The target is a BRCT domain-containing protein with this sequence: MEHQNLTHLVYITSHKQIGVYSISNLNIDDLYFKGYCIQKNRVITLRADRIIKQFDDLALAENYAKNIPQDVFYLFDSLLNQQRKEKITPIYKIGLCFTGFKQARKNELIQLAVDNDLKVVQNVTGAVDFLIFDKESKTVGPAKLAKAEKLGIKIINDEEFLYMLETGVVPD

The starting design is a 74-residue minibinder: SKVLAAILSKIAFFILRRDGKPGYTLEKVRPIVENKNKAIYRFELKDKNGKKDTRMYKISKKFLKSAMKAFKKQ

In silico complex, binder last:
């Protein structure tokens, strides 16, 4: 059967036109989608950041592209323009600073942070979003506390940190 | 609210593609911390096998404001 697992990509061209590309044998790296395009009858390469949505069903992809909501189009266009014009990253890792832990416990928490794609910051700086202290000690040094309050850094204990990772709930 | 959700969905798409996770989908996004100074969101993701994964990221308020403004000018 010549009909392989096709994927149908709703795509925005450099001329801001919406189209559908049906790709077989899709090969993906971080920046590009490459594969045989049925409509073009050849291998093509598409920019990943221009793919609006992916479908397993061609009719669904075509209907979506034909009836694309104006707000989706403007959002996509705005994000692409913003990436090109602005020299800022839209997404940042959350910064954590651990204080008051014995080294073994600190190492465990650091590994957990790395596994969750969080950034560990050695000192209380503007890069810190959460200052995390040992529940058993119940204290944060006065200098670190004052600095965290001045910088608007949330102060939580390790139990609350684990709960936040699991649930997304942060104490007030 | 709907505009913010659409922006966050597109941001999640960029993260997943940039981080080499093209088979992941965004199931849910919700705020952890959102005020004048900070915009931290939790993204609930599902891999191609249906396994859940969660990530938390800080999002540029400058970028969010600019995207919201562009969206309103249509």

The site centers on a target loop running from Pro90 to Ile94. The binder's third strand pairs with it through backbone hydrogen bonds, while side chains from that strand and the first helix gather around target Ile91. Nearby, the target offers a hydrophobic patch (Ile94, Leu118, Met164), two acids (Asp117, Asp129) and accessible backbone around Glu166.

Every effect on binding described here, like every structure, is computed rather than measured. Each round mutates the parent, meaning the best design so far.

Round 1 makes Arg55Thr and Tyr57Met, and predicted binding is greatly reduced. In the parent's third strand, Tyr57 rests on target Ile91 and hydrogen-bonds to target Asp117, while Arg55 only grazes the surface. Methionine has neither ring nor hydroxyl, which may be why the variant cannot be placed reliably on the target.

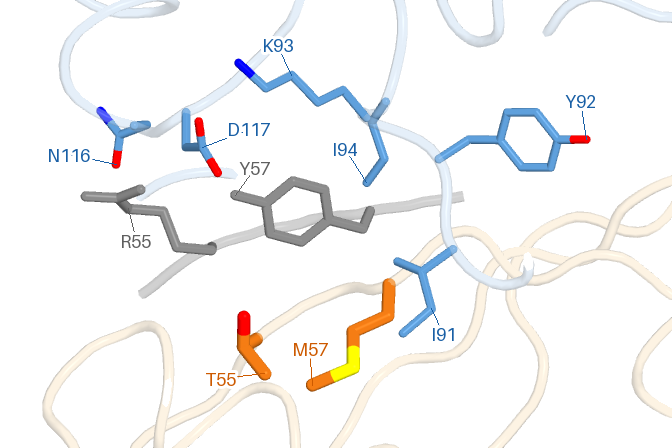
Tyr57Met and Arg55Thr, with old side chains in gray, new ones in orange, and target residues including Ile91 and Asp117 in blue. In every panel, a dashed line is a polar contact in that particular model; only those that persist from model to model count as bonds in the text.

Round 2 pairs Ile40Leu with Arg42Glu in the second strand, giving a far poorer predicted binder. The parent's Ile40 touches target Ile94, Asp129 and Phe130, and its Arg42 hydrogen-bonds to the backbone of target Glu166. Glutamate cannot donate such a bond and brings negative charge to an acidic area. No convincing complex emerges, though either mutation could be responsible.

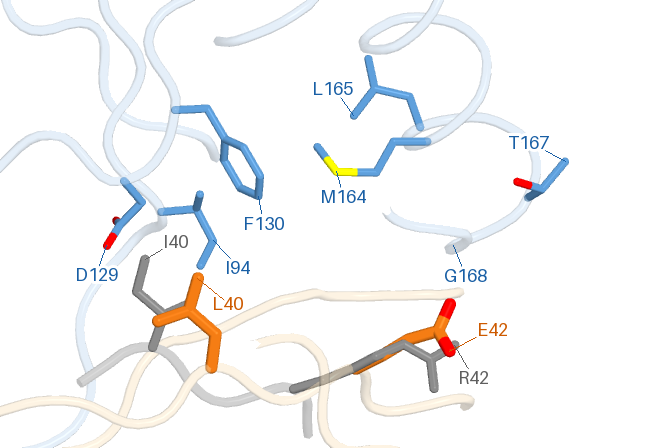
Arg42Glu and Ile40Leu near target Ile94, Asp129, Phe130 and Thr167.

Round 3 combines Ile15Ala, Pro22Asp and Ile40Tyr, and predicted binding is greatly improved. Binder Tyr40 keeps the isoleucine's packing partners and adds a hydrogen bond to target Asp129, a natural fit for a spot that is part greasy and part polar. The smaller Ala15 in the first helix still reaches target Ile91, while binder loop position 22 leaves target Ile28 and just brushes target Gln54.

The binder also shifts. Its Arg18 gains a hydrogen bond to the backbone of target Ile91, and its Lys21 forms a salt bridge with target Asp117, which loses its bond to binder Tyr57. The credit cannot be divided, and all three mutations pass into the new parent.

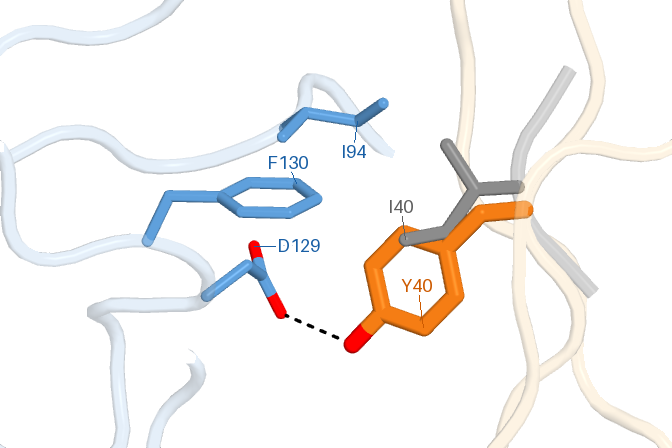
Ile40Tyr beside target Ile94, Asp129 and Phe130.

Round 4, Lys48Glu with Tyr57Lys, is predicted to be very harmful. Binder loop position 48 has no lasting contact either way. The new Lys57 still touches target Ile91 and forms a salt bridge with target Asp117, but binder Lys21 and Arg55 lose theirs to that acid. The lysine may simply displace existing partners while giving up an aromatic ring.

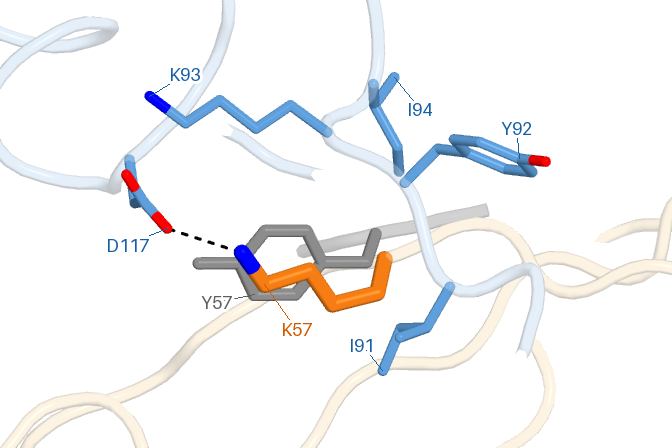
Tyr57Lys with target Ile91, Lys93 and Asp117.

Round 5 brings Arg18Gln, Gly23Asp and Lys52Arg, and the result is a much poorer predicted binder. From the first helix, Arg18 reaches target Asp30 and the backbone of target Ile91; the shorter, neutral glutamine holds neither, and the binder moves. Binder positions 23 and 52 stay off the interface, making the lost arginine the likeliest cause.

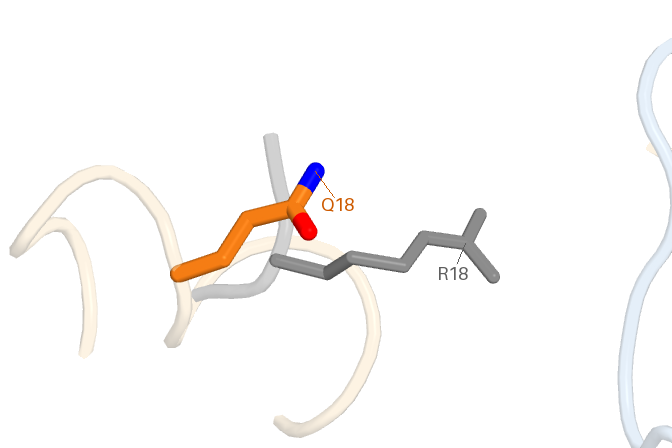
Arg18Gln, with the old binder overlaid on the new pose and no target residue near enough to draw.

Round 6 makes Tyr24Trp and Met56Phe, which together are predicted to be helpful. In the third strand, Met56 lies against target Leu118, Met164 and Leu165. Phenylalanine gives up target Met164 but adds target Ile94 and Asn116, so its broad ring may fill this mostly hydrophobic patch better. Binder loop position 24 has no stable contact before or after, though an indirect contribution remains possible.

Elsewhere, binder Asp19 meets target Lys93, binder Phe43 meets target Ile91, and binder Thr54 hydrogen-bonds to target Asn116. The salt bridges from binder Lys21 and Arg55 to target Asp117 disappear, suggesting that they are dispensable. Both mutations join the parent.

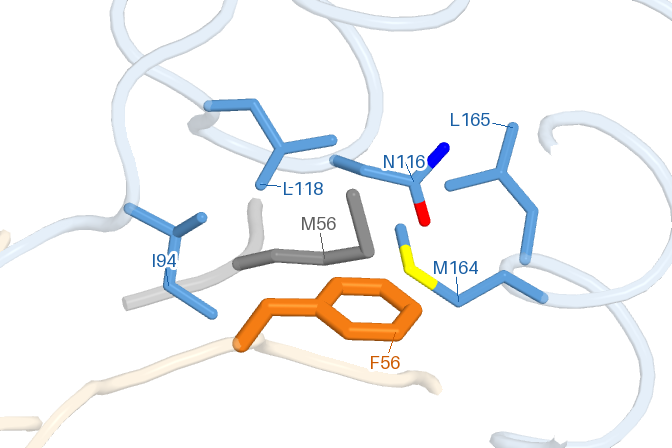
Met56Phe among target Ile94, Asn116, Leu118, Met164 and Leu165.

Round 7 tries Arg18Gln with Val33Tyr, and predicted binding is sharply reduced. In the first strand, Tyr33 settles against target Phe130, Lys154 and Val170, where valine hardly reaches the surface. But binder Gln18 loses the arginine's hold on target Ile91, and the pose changes. The added packing apparently cannot compensate, or itself helps displace the binder.

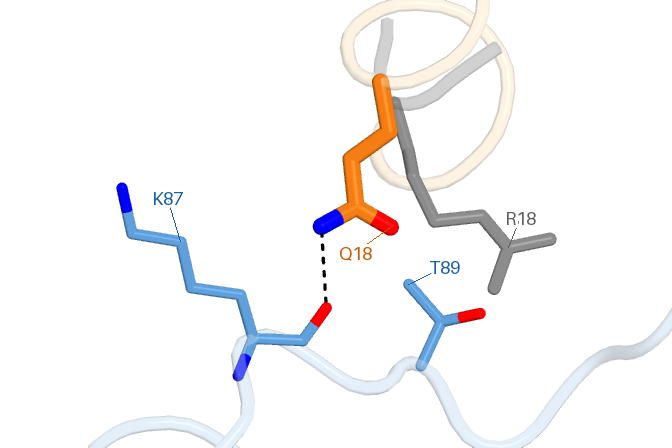
Arg18Gln near target Lys87 and Thr89, with the old binder overlaid on the new pose.

Round 8 combines Ile11Val, Val33Tyr and Tyr57Lys into a far poorer predicted binder. Val11 in the first helix keeps its contact with target Ile91, and binder Tyr33 packs as before. The parent's Tyr57 lies across target Ile91 and Lys93; lysine trades the latter for a salt bridge to target Asp117. Binder Ala15 and Asp19 also lose their packing, as though the ring helps seat the helix.

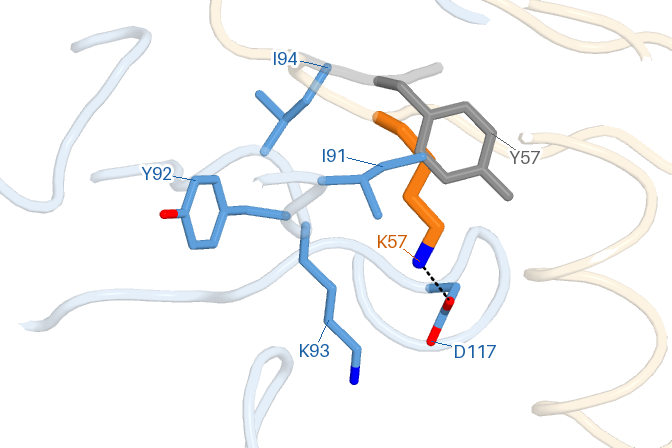
Tyr57Lys alongside target residues Ile91 to Ile94 and Asp117.

In round 9, Arg18Gln, Gly23Asp and Arg30Met are predicted to be strongly harmful. Binder Asp23 stays clear of the target, and Met30 in the first strand only skims target Thr167. Losing the bond from binder Arg18 to target Ile91 again accompanies a shift, this time taking binder Phe14 off target Ala48 and Asp49. The arginine looks like an anchor for its helix.

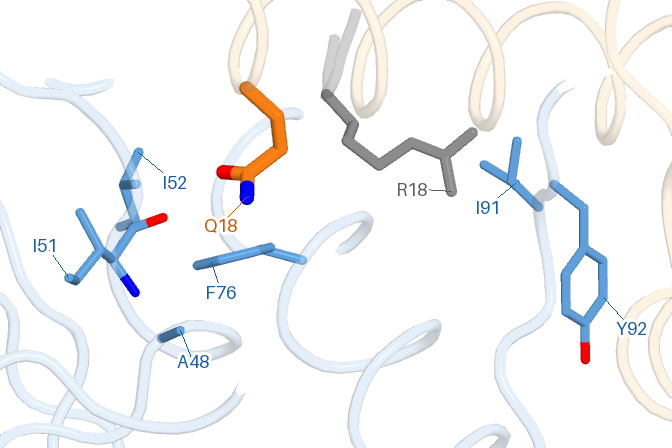
Arg18Gln with target Ala48, Ile91 and Tyr92.

Round 10 makes Phe14Glu and Tyr57Lys, and predicted binding is heavily reduced. In the first helix, Phe14 spans target Ala48, Asp49, Thr89 and Ile91. Glutamate exchanges all that for a hydrogen bond to target Gln83, while binder Lys57 again pairs with target Asp117. Binder Arg18 also loses its backbone bond. The new polar contacts seem a poor return for two rings around target Ile91.

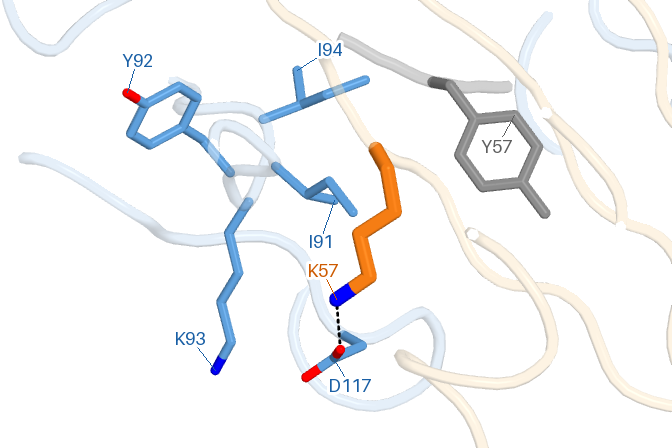
Tyr57Lys near target Ile91 and Asp117.

Round 11, Val33Tyr plus Tyr57Lys, gives a much poorer predicted binder. Both side chains behave as in round 8, so that loss does not require Ile11Val. Binder Arg30 gains a backbone bond to target Thr167 and binder Arg55 a salt bridge to target Asp117, but the first helix again loses packing at Ala15 and Asp19.

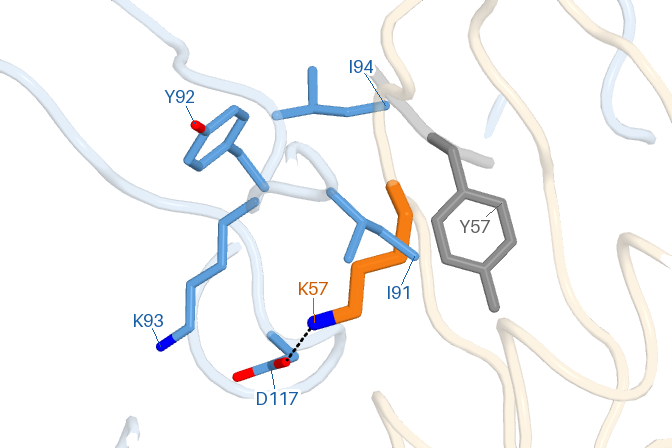
Tyr57Lys beside target Ile91, Tyr92, Lys93 and Asp117.

Round 12 joins Gly23Asp to Tyr57Lys and is predicted to be very harmful. The loop aspartate finds no partner, while binder Lys57 makes its usual trade of target Lys93 for target Asp117. Binder Phe14, Ala15 and Arg18 each lose a contact, again suggesting that the tyrosine supports the neighboring helix.

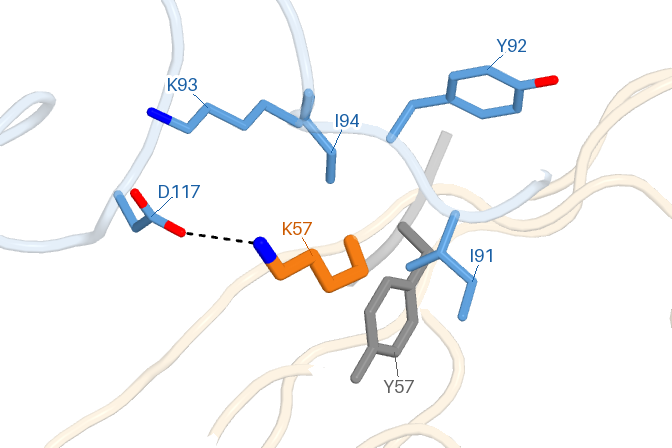
Tyr57Lys and the target's Ile91, Lys93, Ile94 and Asp117.

With Val33Tyr, Tyr57Lys and Ser60Leu in round 13, predicted binding is greatly reduced. Leu60 in the third strand keeps serine's packing and hydrogen bond with target Pro90, which makes sense for a bond between backbones. The other two mutations repeat their round 11 contacts, and extra salt bridges from binder Lys38 and Arg55 bring no rescue.

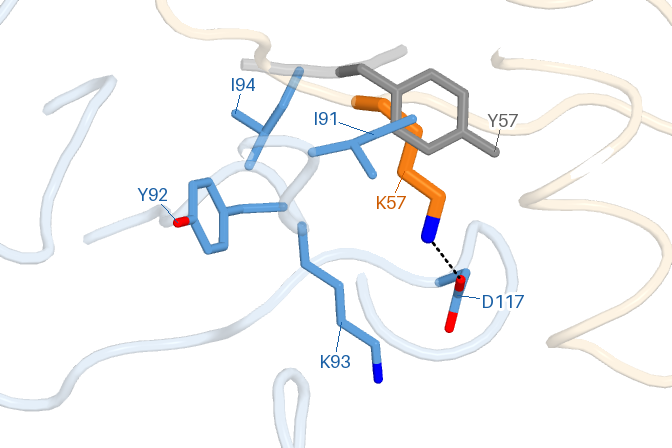
Tyr57Lys next to target Ile91, Lys93 and Asp117.

Round 14 makes Asp19Ile and Lys58Glu, yielding a far poorer predicted binder. Replacing Asp19 in the first helix removes a like charge near target Asp117, but also a partner for target Lys93. In the third strand, Lys58 pairs backbones with target Tyr92, lies against it, and forms a salt bridge with target Asp129. Glutamate would probably repel that acid, and the variant finds no dependable pose.

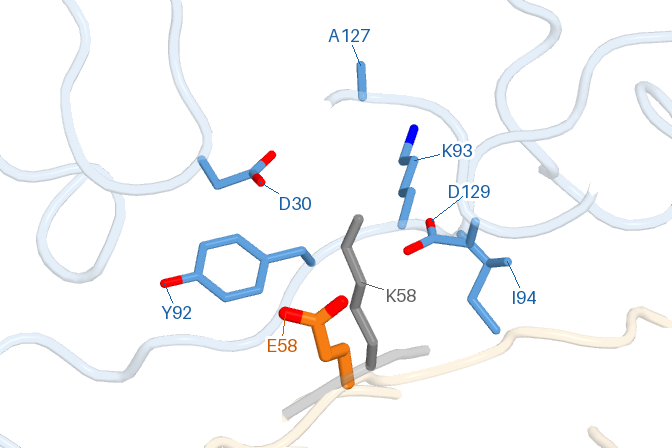
Lys58Glu near target Tyr92 and Asp129, with the variant overlaid on the parent's pose.

Round 15, Ala15Leu with Lys58Phe, is predicted to be severely harmful. Again the binder's placement is uncertain. Phenylalanine cannot replace the salt bridge to target Asp129. Leucine might crowd target Ile91 in this pose, although the starting design accommodates isoleucine at binder position 15.

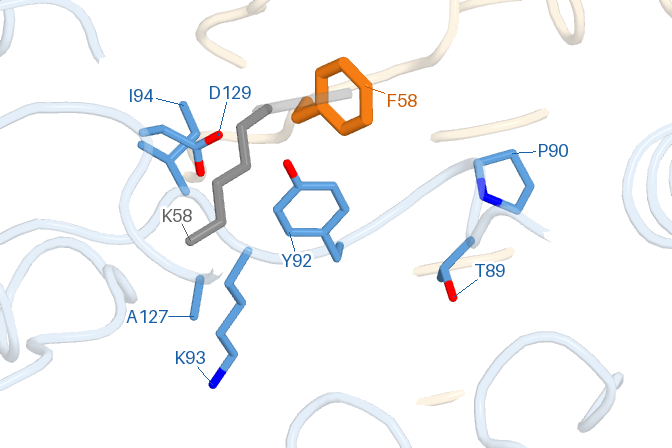
Lys58Phe with target Pro90, Tyr92 and Asp129.

Round 16 combines Gly23Asp, Lys48Glu and Ala67Leu, and predicted binding is reduced. Neither new loop acid engages the target, and Leu67 in the second helix gains only a glancing touch on target Ser78. Binder Phe14, Asp19 and Phe43 lose some packing, which the mutated residues' contacts do not explain. This milder drop suggests that the loop acids alone do not account for the larger ones earlier.

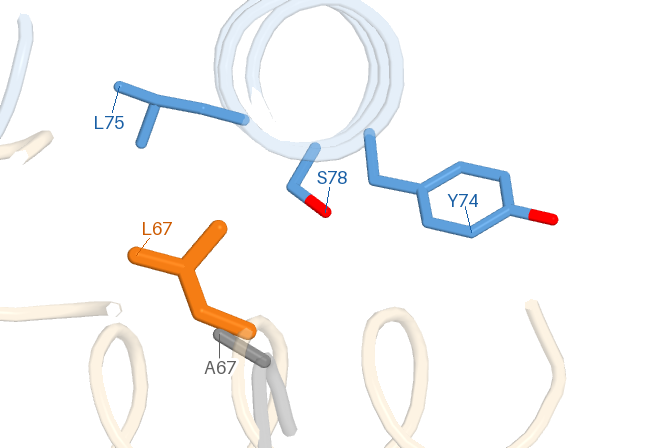
Ala67Leu near target Tyr74, Leu75 and Ser78, with the old binder overlaid on the new pose.

Round 17 makes Asp22Glu and Arg42Leu, producing a much poorer predicted binder. In the parent, Asp22 forms a salt bridge with target Lys53, and Arg42 hydrogen-bonds to the backbone of target Leu165 and Glu166. Glutamate preserves the charge, whereas leucine's side chain cannot hydrogen-bond, so Arg42Leu is the stronger suspect for the lack of a well-defined complex.

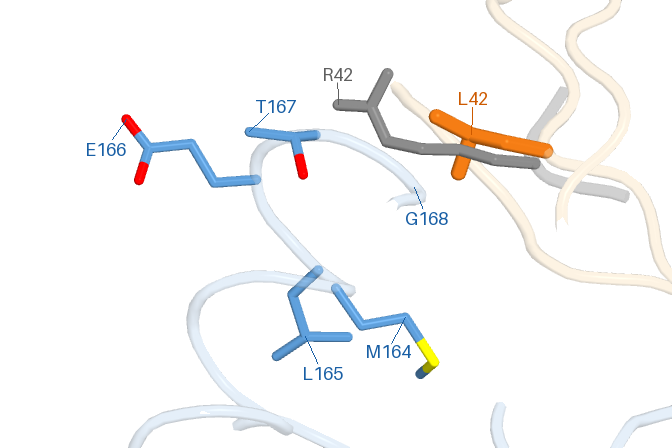
Arg42Leu beside target residues Met164 to Gly168, with the variant overlaid on the parent's pose.

In round 18, Arg42Thr and Arg55His are predicted to be very harmful. Threonine can hydrogen-bond but is probably too short to reach the backbone that binder Arg42 holds. Histidine may also disturb the packing of binder Arg55 on target Asn116 and Asp117. With no trustworthy pose, both explanations remain tentative.

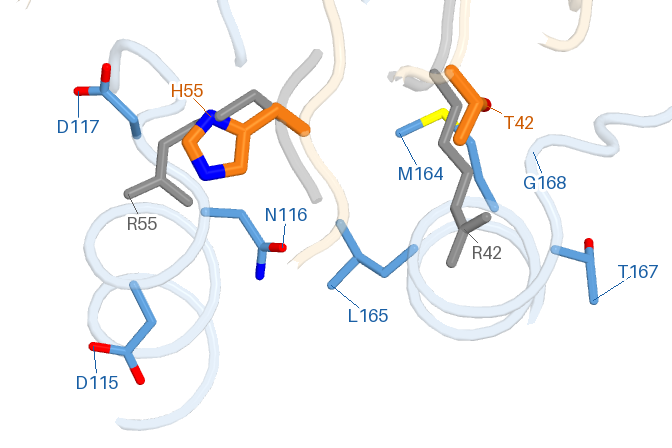
Arg42Thr and Arg55His near target Asn116, Asp117, Leu165 and Thr167, with the variant overlaid on the parent's pose.

The best design overall comes from round 6 and is a far better predicted binder than the start. It carries Ile15Ala, Pro22Asp, Tyr24Trp, Ile40Tyr and Met56Phe: SKVLAAILSKIAFFALRRDGKDGWTLEKVRPIVENKNKAYYRFELKDKNGKKDTRFYKISKKFLKSAMKAFKKQ

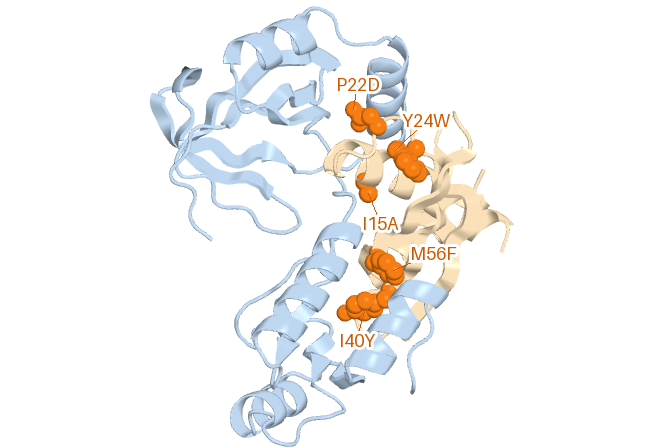
The final complex, with the target in pale blue, the binder in pale orange, and side chains that differ from the start as orange spheres.

For this target, the predictions favor a strand whose backbone, at binder positions 58 and 60, pairs with target Tyr92 and Pro90, plus a hydrophobic cluster around target Ile91 that includes the rings of binder Phe14 and Tyr57. They also favor aromatics by target Ile94: a tyrosine at binder position 40 that can bond to target Asp129, and a phenylalanine at 56 for the hydrophobic patch. Long, positive side chains appear to secure the arrangement, with binder Arg18 and Arg42 reaching target backbone and binder Lys58 meeting target Asp129.

Because the mutations always come in groups, these preferences are inferences. The predictions argue against shortening those two arginines, removing the positive charge at binder position 58, or exchanging the rings at 14 and 57 for charged side chains, even when the exchange creates a new hydrogen bond or salt bridge.